Engineer: The target is an ACB domain-containing protein from sordariomyceta: MTAFEDAVKDSKKLTSKPSNDDLLELYGLYKVATGEDISKAENPGTFDLKGKAKKRAWQKIVDEGISQEQAQERYVKLVEEMKTKYGYDADKVPEAVGSS

The starting nanobody, numbered sequentially along its chain, is: QVQLQESGGGLVQAGGSLRLSCAASGSDFSSAIMGWYRQAPGKQRELLASIYSEGFAEYADSVKDRFTISRDNAKNTVYLQINSLKPEDTAVYYCNSSWFTYSFDLETYWGQGTQVTVSS

Backbone model:
């Protein structure tokens, strides 16, 4: 299992609620790290705040011009920082499925 | 729990302006995505503006030239300046605060709303 795959699992086991800023950055990094093509993503609807925020976060990472491998490395680093910042419990059962 | 209270509504003549306020309590406001919506009788609730923690704002096309959203994190308050009001702007105006979960869904908390009535 790669460090990136481990970090994806770990990110769901934080013990306090992360900020929107950290979660959105993590989301944007995930989309680039998995090789998704933003030009093929559907545009969010007029009233879809969730979709708008997520696509904006993804576009910000795309605009940095980093490779898929660089995004994976940054994802791992951000999760390690979030474990310290928000707390981490390896035995936590995530509340919901939805990592992708 | 998050509690939101809107204020600043009322009766105003067409062409007038109002400044709506939304005061938040019960949790850290600075990370929330804040939004303003309105709902006229018989219509769906409409997203007018949203503002991110760092101050980036987005607007519905129908209002982007007349409405301005802003936030004051020190006061836990978000504002909507509504200018050049028209009778069709008559509605209940709601603020909300939105928080992502670790699964990237939104949890959203709503205020009770403030009535804006625009007369000709």

Analyst: All structures and binding effects here are computed, not measured.

Engineer: What happens with Y52V in CDR2 and D105S in CDR3?

Analyst: The design is predicted to bind far more weakly. In the starting template, binder Y52 rests against target A53 and R56, and binder D105 forms a salt bridge with target K50. The swaps remove both ring and charge, and no reliable pose emerges, so either could be responsible.

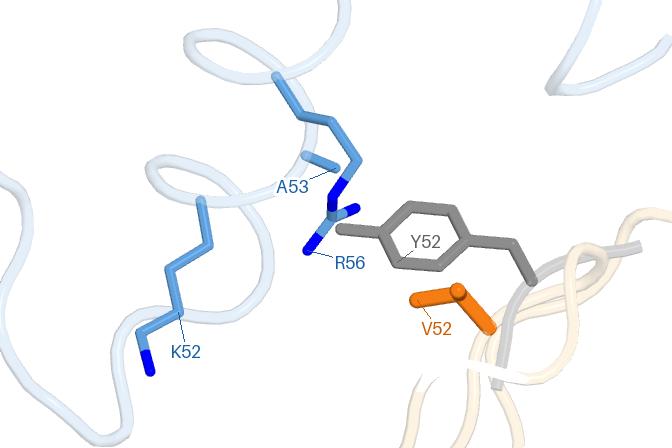
Y52V is shown by target K52, A53 and R56, with the old side chain gray, the new one orange and target residues blue. Dashes in these pictures mark polar contacts in a single prediction; a bond that most other predictions lack is treated as absent in the text.

Engineer: What about S31H in CDR1 with F104T in CDR3?

Analyst: That comes out far behind in the prediction. Binder S31 touches target S19 and hydrogen-bonds to N20, while binder F104 lies against target L23 and Y27 and bonds through its backbone to K54. Threonine probably covers that hydrophobic patch poorly, but the new pose is too uncertain to tell.

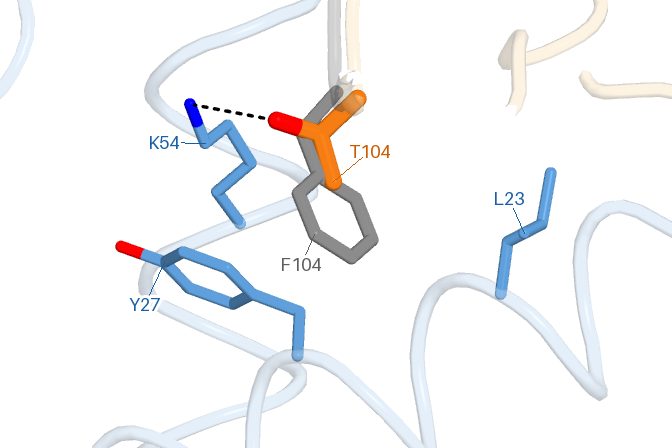
F104T is shown with target L23, Y27 and K54.

Engineer: And Y52R with D105V?

Analyst: Predicted binding is much weaker, with no dependable pose. Arginine would bring a positive charge near target R56, and valine cannot form a salt bridge with target K50. Either could hurt.

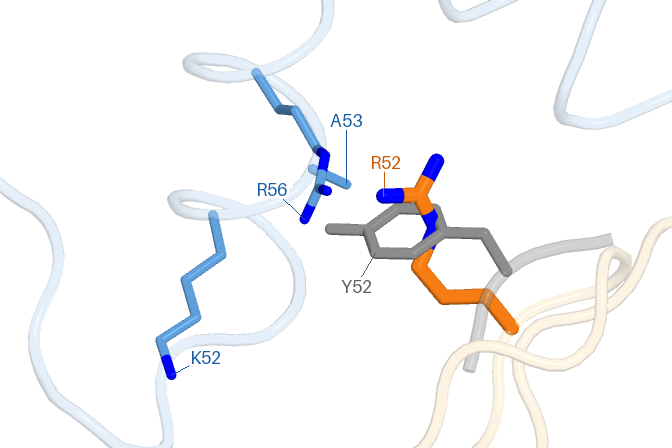
Y52R is shown with target K52, A53 and R56.

Engineer: How do S103I and L106F, both in CDR3, fare?

Analyst: They come out behind in the prediction. Binder S103 grazes target A96 and G98, whereas isoleucine finds no lasting partner. Phenylalanine keeps leucine's contacts with target L49 and K50, and binder F104 adds target L26. These contacts do not clearly explain the decline.

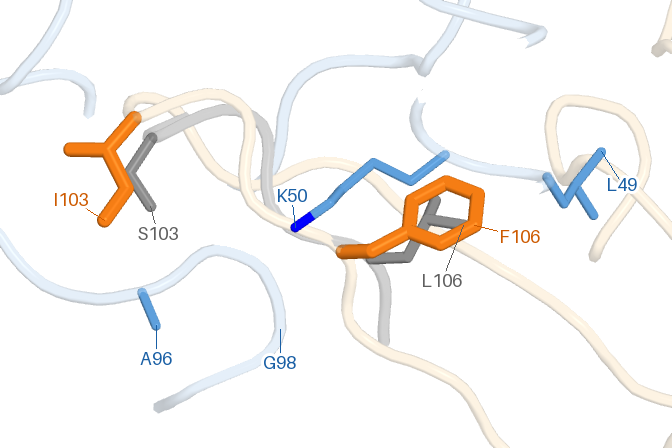
L106F and S103I are shown with target L49, K50, A96 and G98.

Engineer: What does S31W do alone?

Analyst: It is predicted to bind more weakly. Tryptophan only brushes target N20, giving up serine's hydrogen bonds there and its contact with target S19. The ring may be too bulky for this polar spot.

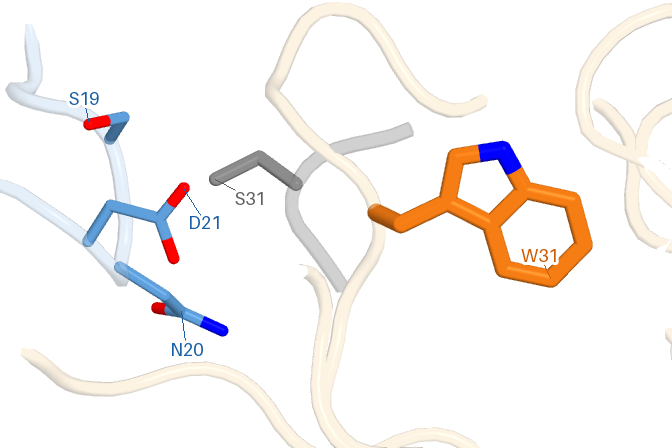
S31W is shown with target S19, N20 and D21.

Engineer: And the neighboring CDR3 swaps D105Y and L106D?

Analyst: The prediction puts them far behind, without a trustworthy pose. Tyrosine removes the charge that pairs with target K50, while aspartate replaces the leucine covering target L49 and K50. Moving the acid one position along apparently does not compensate.

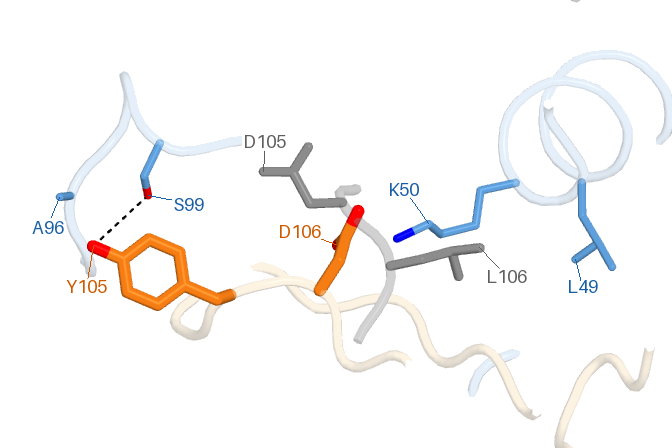
L106D and D105Y are shown with target L49, K50, A96 and S99.

Engineer: What about W99F in CDR3?

Analyst: It is predicted to bind more tightly and becomes the template. Both rings only skim target K17 and N20, so the contacts leave the gain unexplained. The smaller ring might suit the loop's shape better.

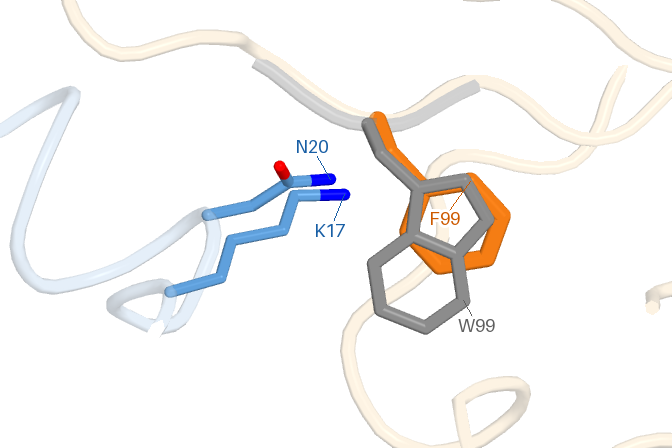
W99F is shown with target K17 and N20.

Engineer: On that template, how does S31H with F104N do?

Analyst: It falls far behind in the prediction. Histidine keeps the backbone hydrogen bond to target N20 and touches S19. Asparagine loses phenylalanine's close fit against target L23, Y27 and K54, along with the backbone bond to K54. Binder Y52 gains a hydrogen bond to target A53, while binder Y102 loses one to target S16. A small polar residue at 104 is the likelier problem, though S31H accompanies both such swaps.

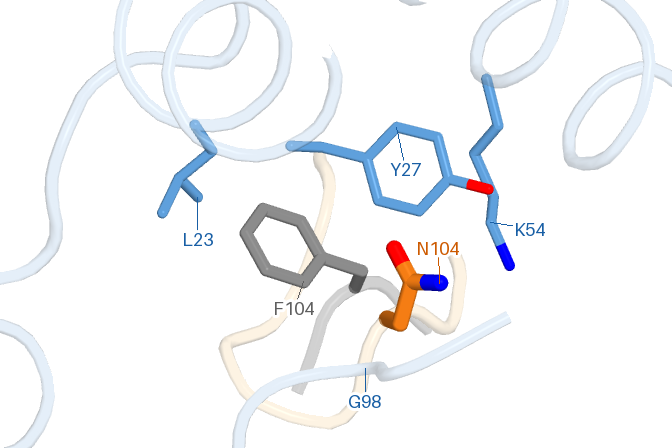
F104N is shown with target L23, Y27, K54 and G98.

Engineer: What about S50N and Y52I in CDR2?

Analyst: The pair is predicted to bind much more weakly. Asparagine sits closer to target L49 than serine does, but isoleucine keeps only target R56, losing A53. Binder E54 also loses its salt bridge to R56, and framework E46 leaves target F47. Extra contact with target N20 does not make up for this. Tyrosine's broad ring may help seat this whole face.

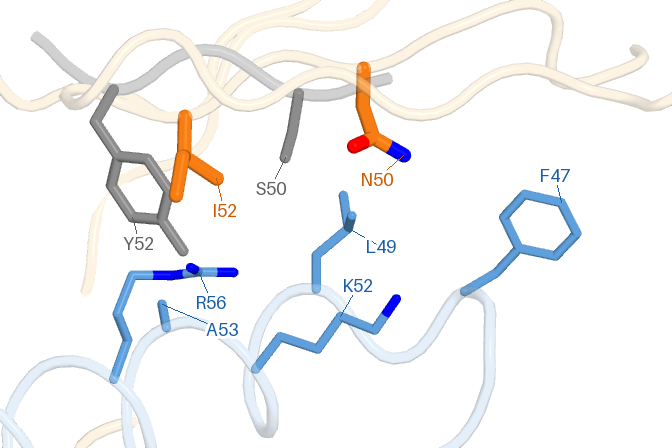
Y52I and S50N are shown with target F47, L49, K52, A53 and R56.

Engineer: And S103G alone?

Analyst: It comes out behind in the prediction. Serine has no consistent partner in this template. Glycine gains a backbone hydrogen bond with target A96, but binder F104 loses its own to target K54. Glycine's flexibility may unsettle the loop.

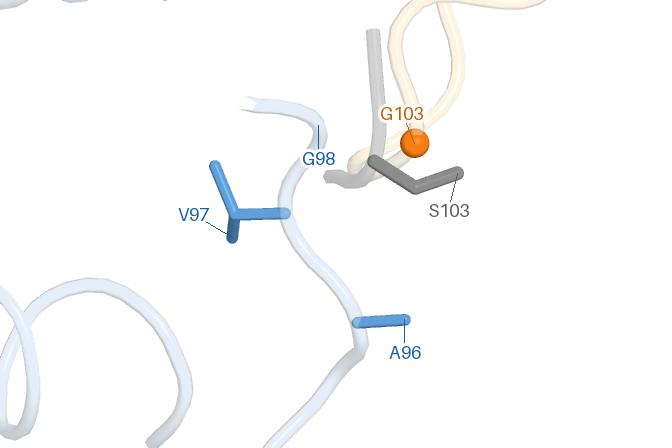
S103G is shown with target A96, V97 and G98.

Engineer: What do D105E and T108Q do in CDR3?

Analyst: Together they are predicted to bind more tightly, and both enter the template. Glutamate keeps the salt bridge to target K50 with a longer reach. Glutamine lightly touches target L49, where threonine has no stable contact. Framework L47 also reaches L49, and binder Y102 shifts from target L14, S16 and P18 to K12. Neither swap can be credited alone.

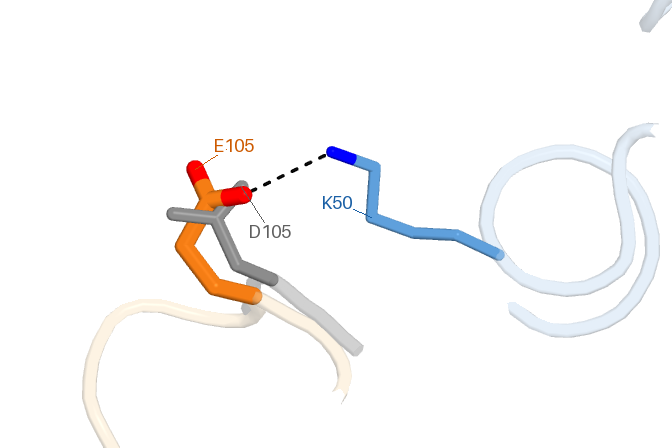
D105E is shown with target K50.

Engineer: How about Y102R with F104M, also in CDR3?

Analyst: This design comes out ahead in the prediction and becomes the template. Tyrosine touches target K12 and hydrogen-bonds to the E95 backbone. Arginine instead bonds to target S11's side chain and backbone and lies along E95 and V97. Methionine keeps target L23 and Y27 and nestles against L24 and K54, giving up L26 and the backbone bond to K54. Binder S103 gains a backbone bond with target G98, while binder F100 leaves target L23. A flexible hydrophobic chain plausibly suits this patch, but the swaps' effects cannot be separated.

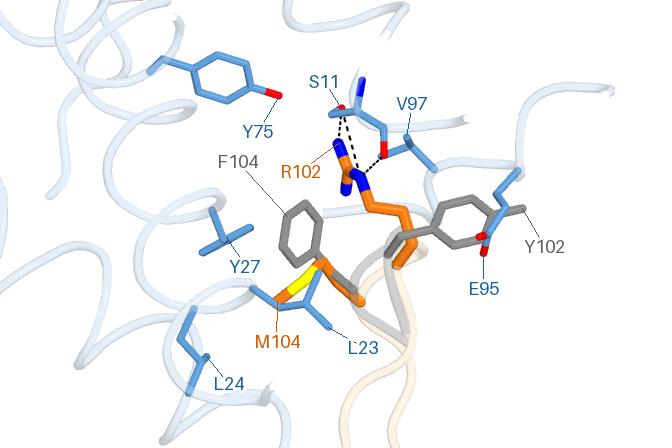
Y102R and F104M are shown with target S11, L23, L24, Y27, Y75, E95 and V97.

Engineer: What does S103Q do there?

Analyst: Predicted binding is essentially unchanged, so serine stays. Glutamine keeps the backbone bond with target G98 and adds contact and a hydrogen bond with target A96. Bonds to this probably mobile tail may be worth little.

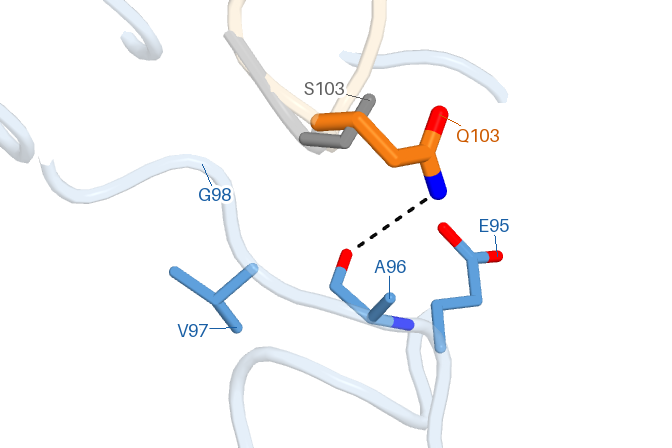
S103Q is shown with target E95, A96, V97 and G98.

Engineer: And Y52R with the CDR3 swap F100L?

Analyst: That design is predicted to bind far more weakly and has no credible pose. In the template, binder F100 sits among target L24, K50, A53 and K54, with its backbone bonded to N20, while binder Y52 covers target A53 and R56. Both rings go at once, so the blame is unresolved.

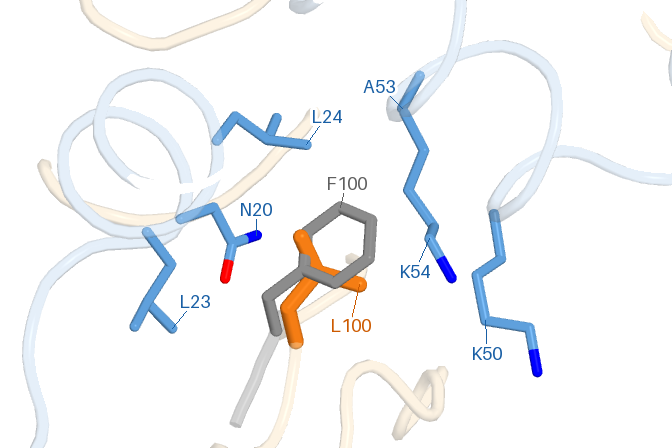
F100L is shown with target N20, L23, L24, K50, A53 and K54.

Engineer: What about F99W with F100V?

Analyst: It lands far behind in the prediction. Position 99 still just skims target K17 and N20, though restoring tryptophan undoes an earlier gain. Valine keeps the backbone bond to N20 and touches target N20, L23 and L24, but loses K50, A53 and K54. Binder M104 also loses target L23. Valine seems too short to span the site.

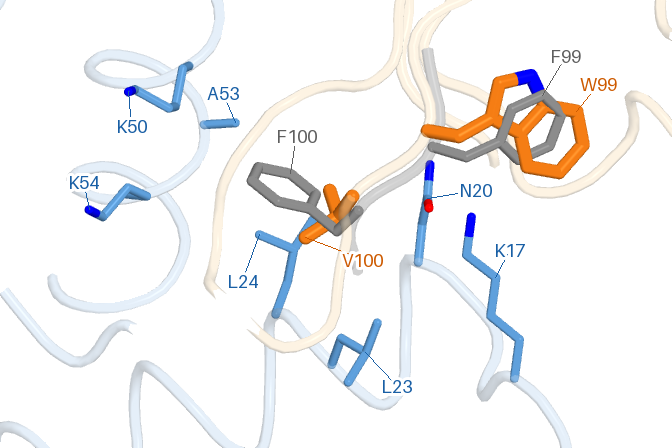
F100V and F99W are shown with target K17, N20, L23, L24, K50, A53 and K54.

Engineer: And S50L in CDR2 with E107Y in CDR3?

Analyst: They come out about level in the prediction, so the template stands. Leucine rests against target L49 and K52, where serine only grazes L49. Tyrosine trades the salt bridge with target K17 for a hydrogen bond and close contact. Binder R102 gains a hydrogen bond to target Y75, while binder S31 loses one to target N20's backbone. Gains and losses may cancel.

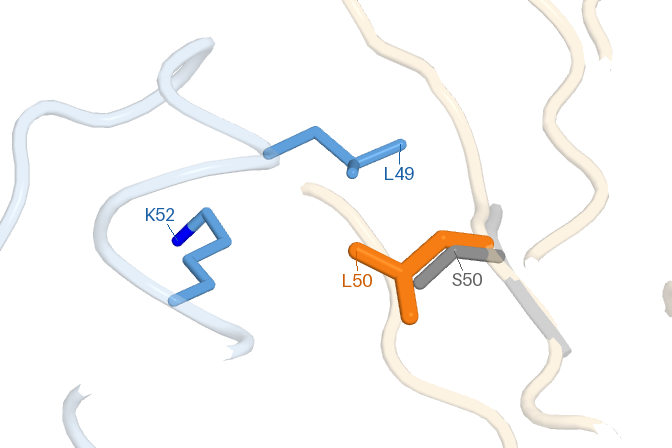
S50L is shown with target L49 and K52.

Engineer: Which design is best overall?

Analyst: The one carrying W99F, Y102R, F104M, D105E and T108Q. It is predicted to bind far more tightly than the start, with a confidently modelled interface. Its sequence is: QVQLQESGGGLVQAGGSLRLSCAASGSDFSSAIMGWYRQAPGKQRELLASIYSEGFAEYADSVKDRFTISRDNAKNTVYLQINSLKPEDTAVYYCNSSFFTRSMELEQYWGQGTQVTVSS

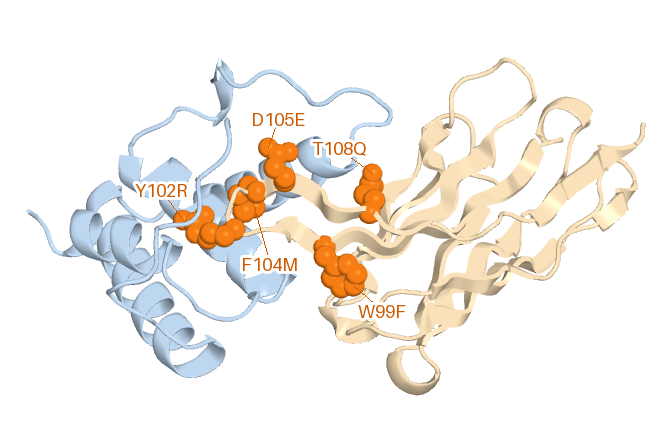
The final complex is shown with the target pale blue, the binder pale orange and the side chains that differ from the start as orange spheres.

Engineer: What does this target want from a binder?

Analyst: The predictions favor hydrophobic cover from CDR3: phenylalanine at 100 spanning target L24, K50, A53 and K54, methionine or phenylalanine at 104 against target L23 and Y27, and leucine at 106 over target L49. They also favor tyrosine at 52 against target A53 and R56, an acid at 105 for target K50, and serine at 31 bonding to target N20. Phenylalanine is preferred to tryptophan at 99. Arginine at 102, reaching target S11, and glutamine at 108 have support only as parts of pairs.

The predictions argue against tryptophan at 31 and glycine at 103. Less certainly, since these swaps come in pairs, they discourage removing the rings at 52 or 100, putting small polar residues at 104, or losing the charge at 105. Extra contacts with the target's tail do not by themselves improve predicted binding.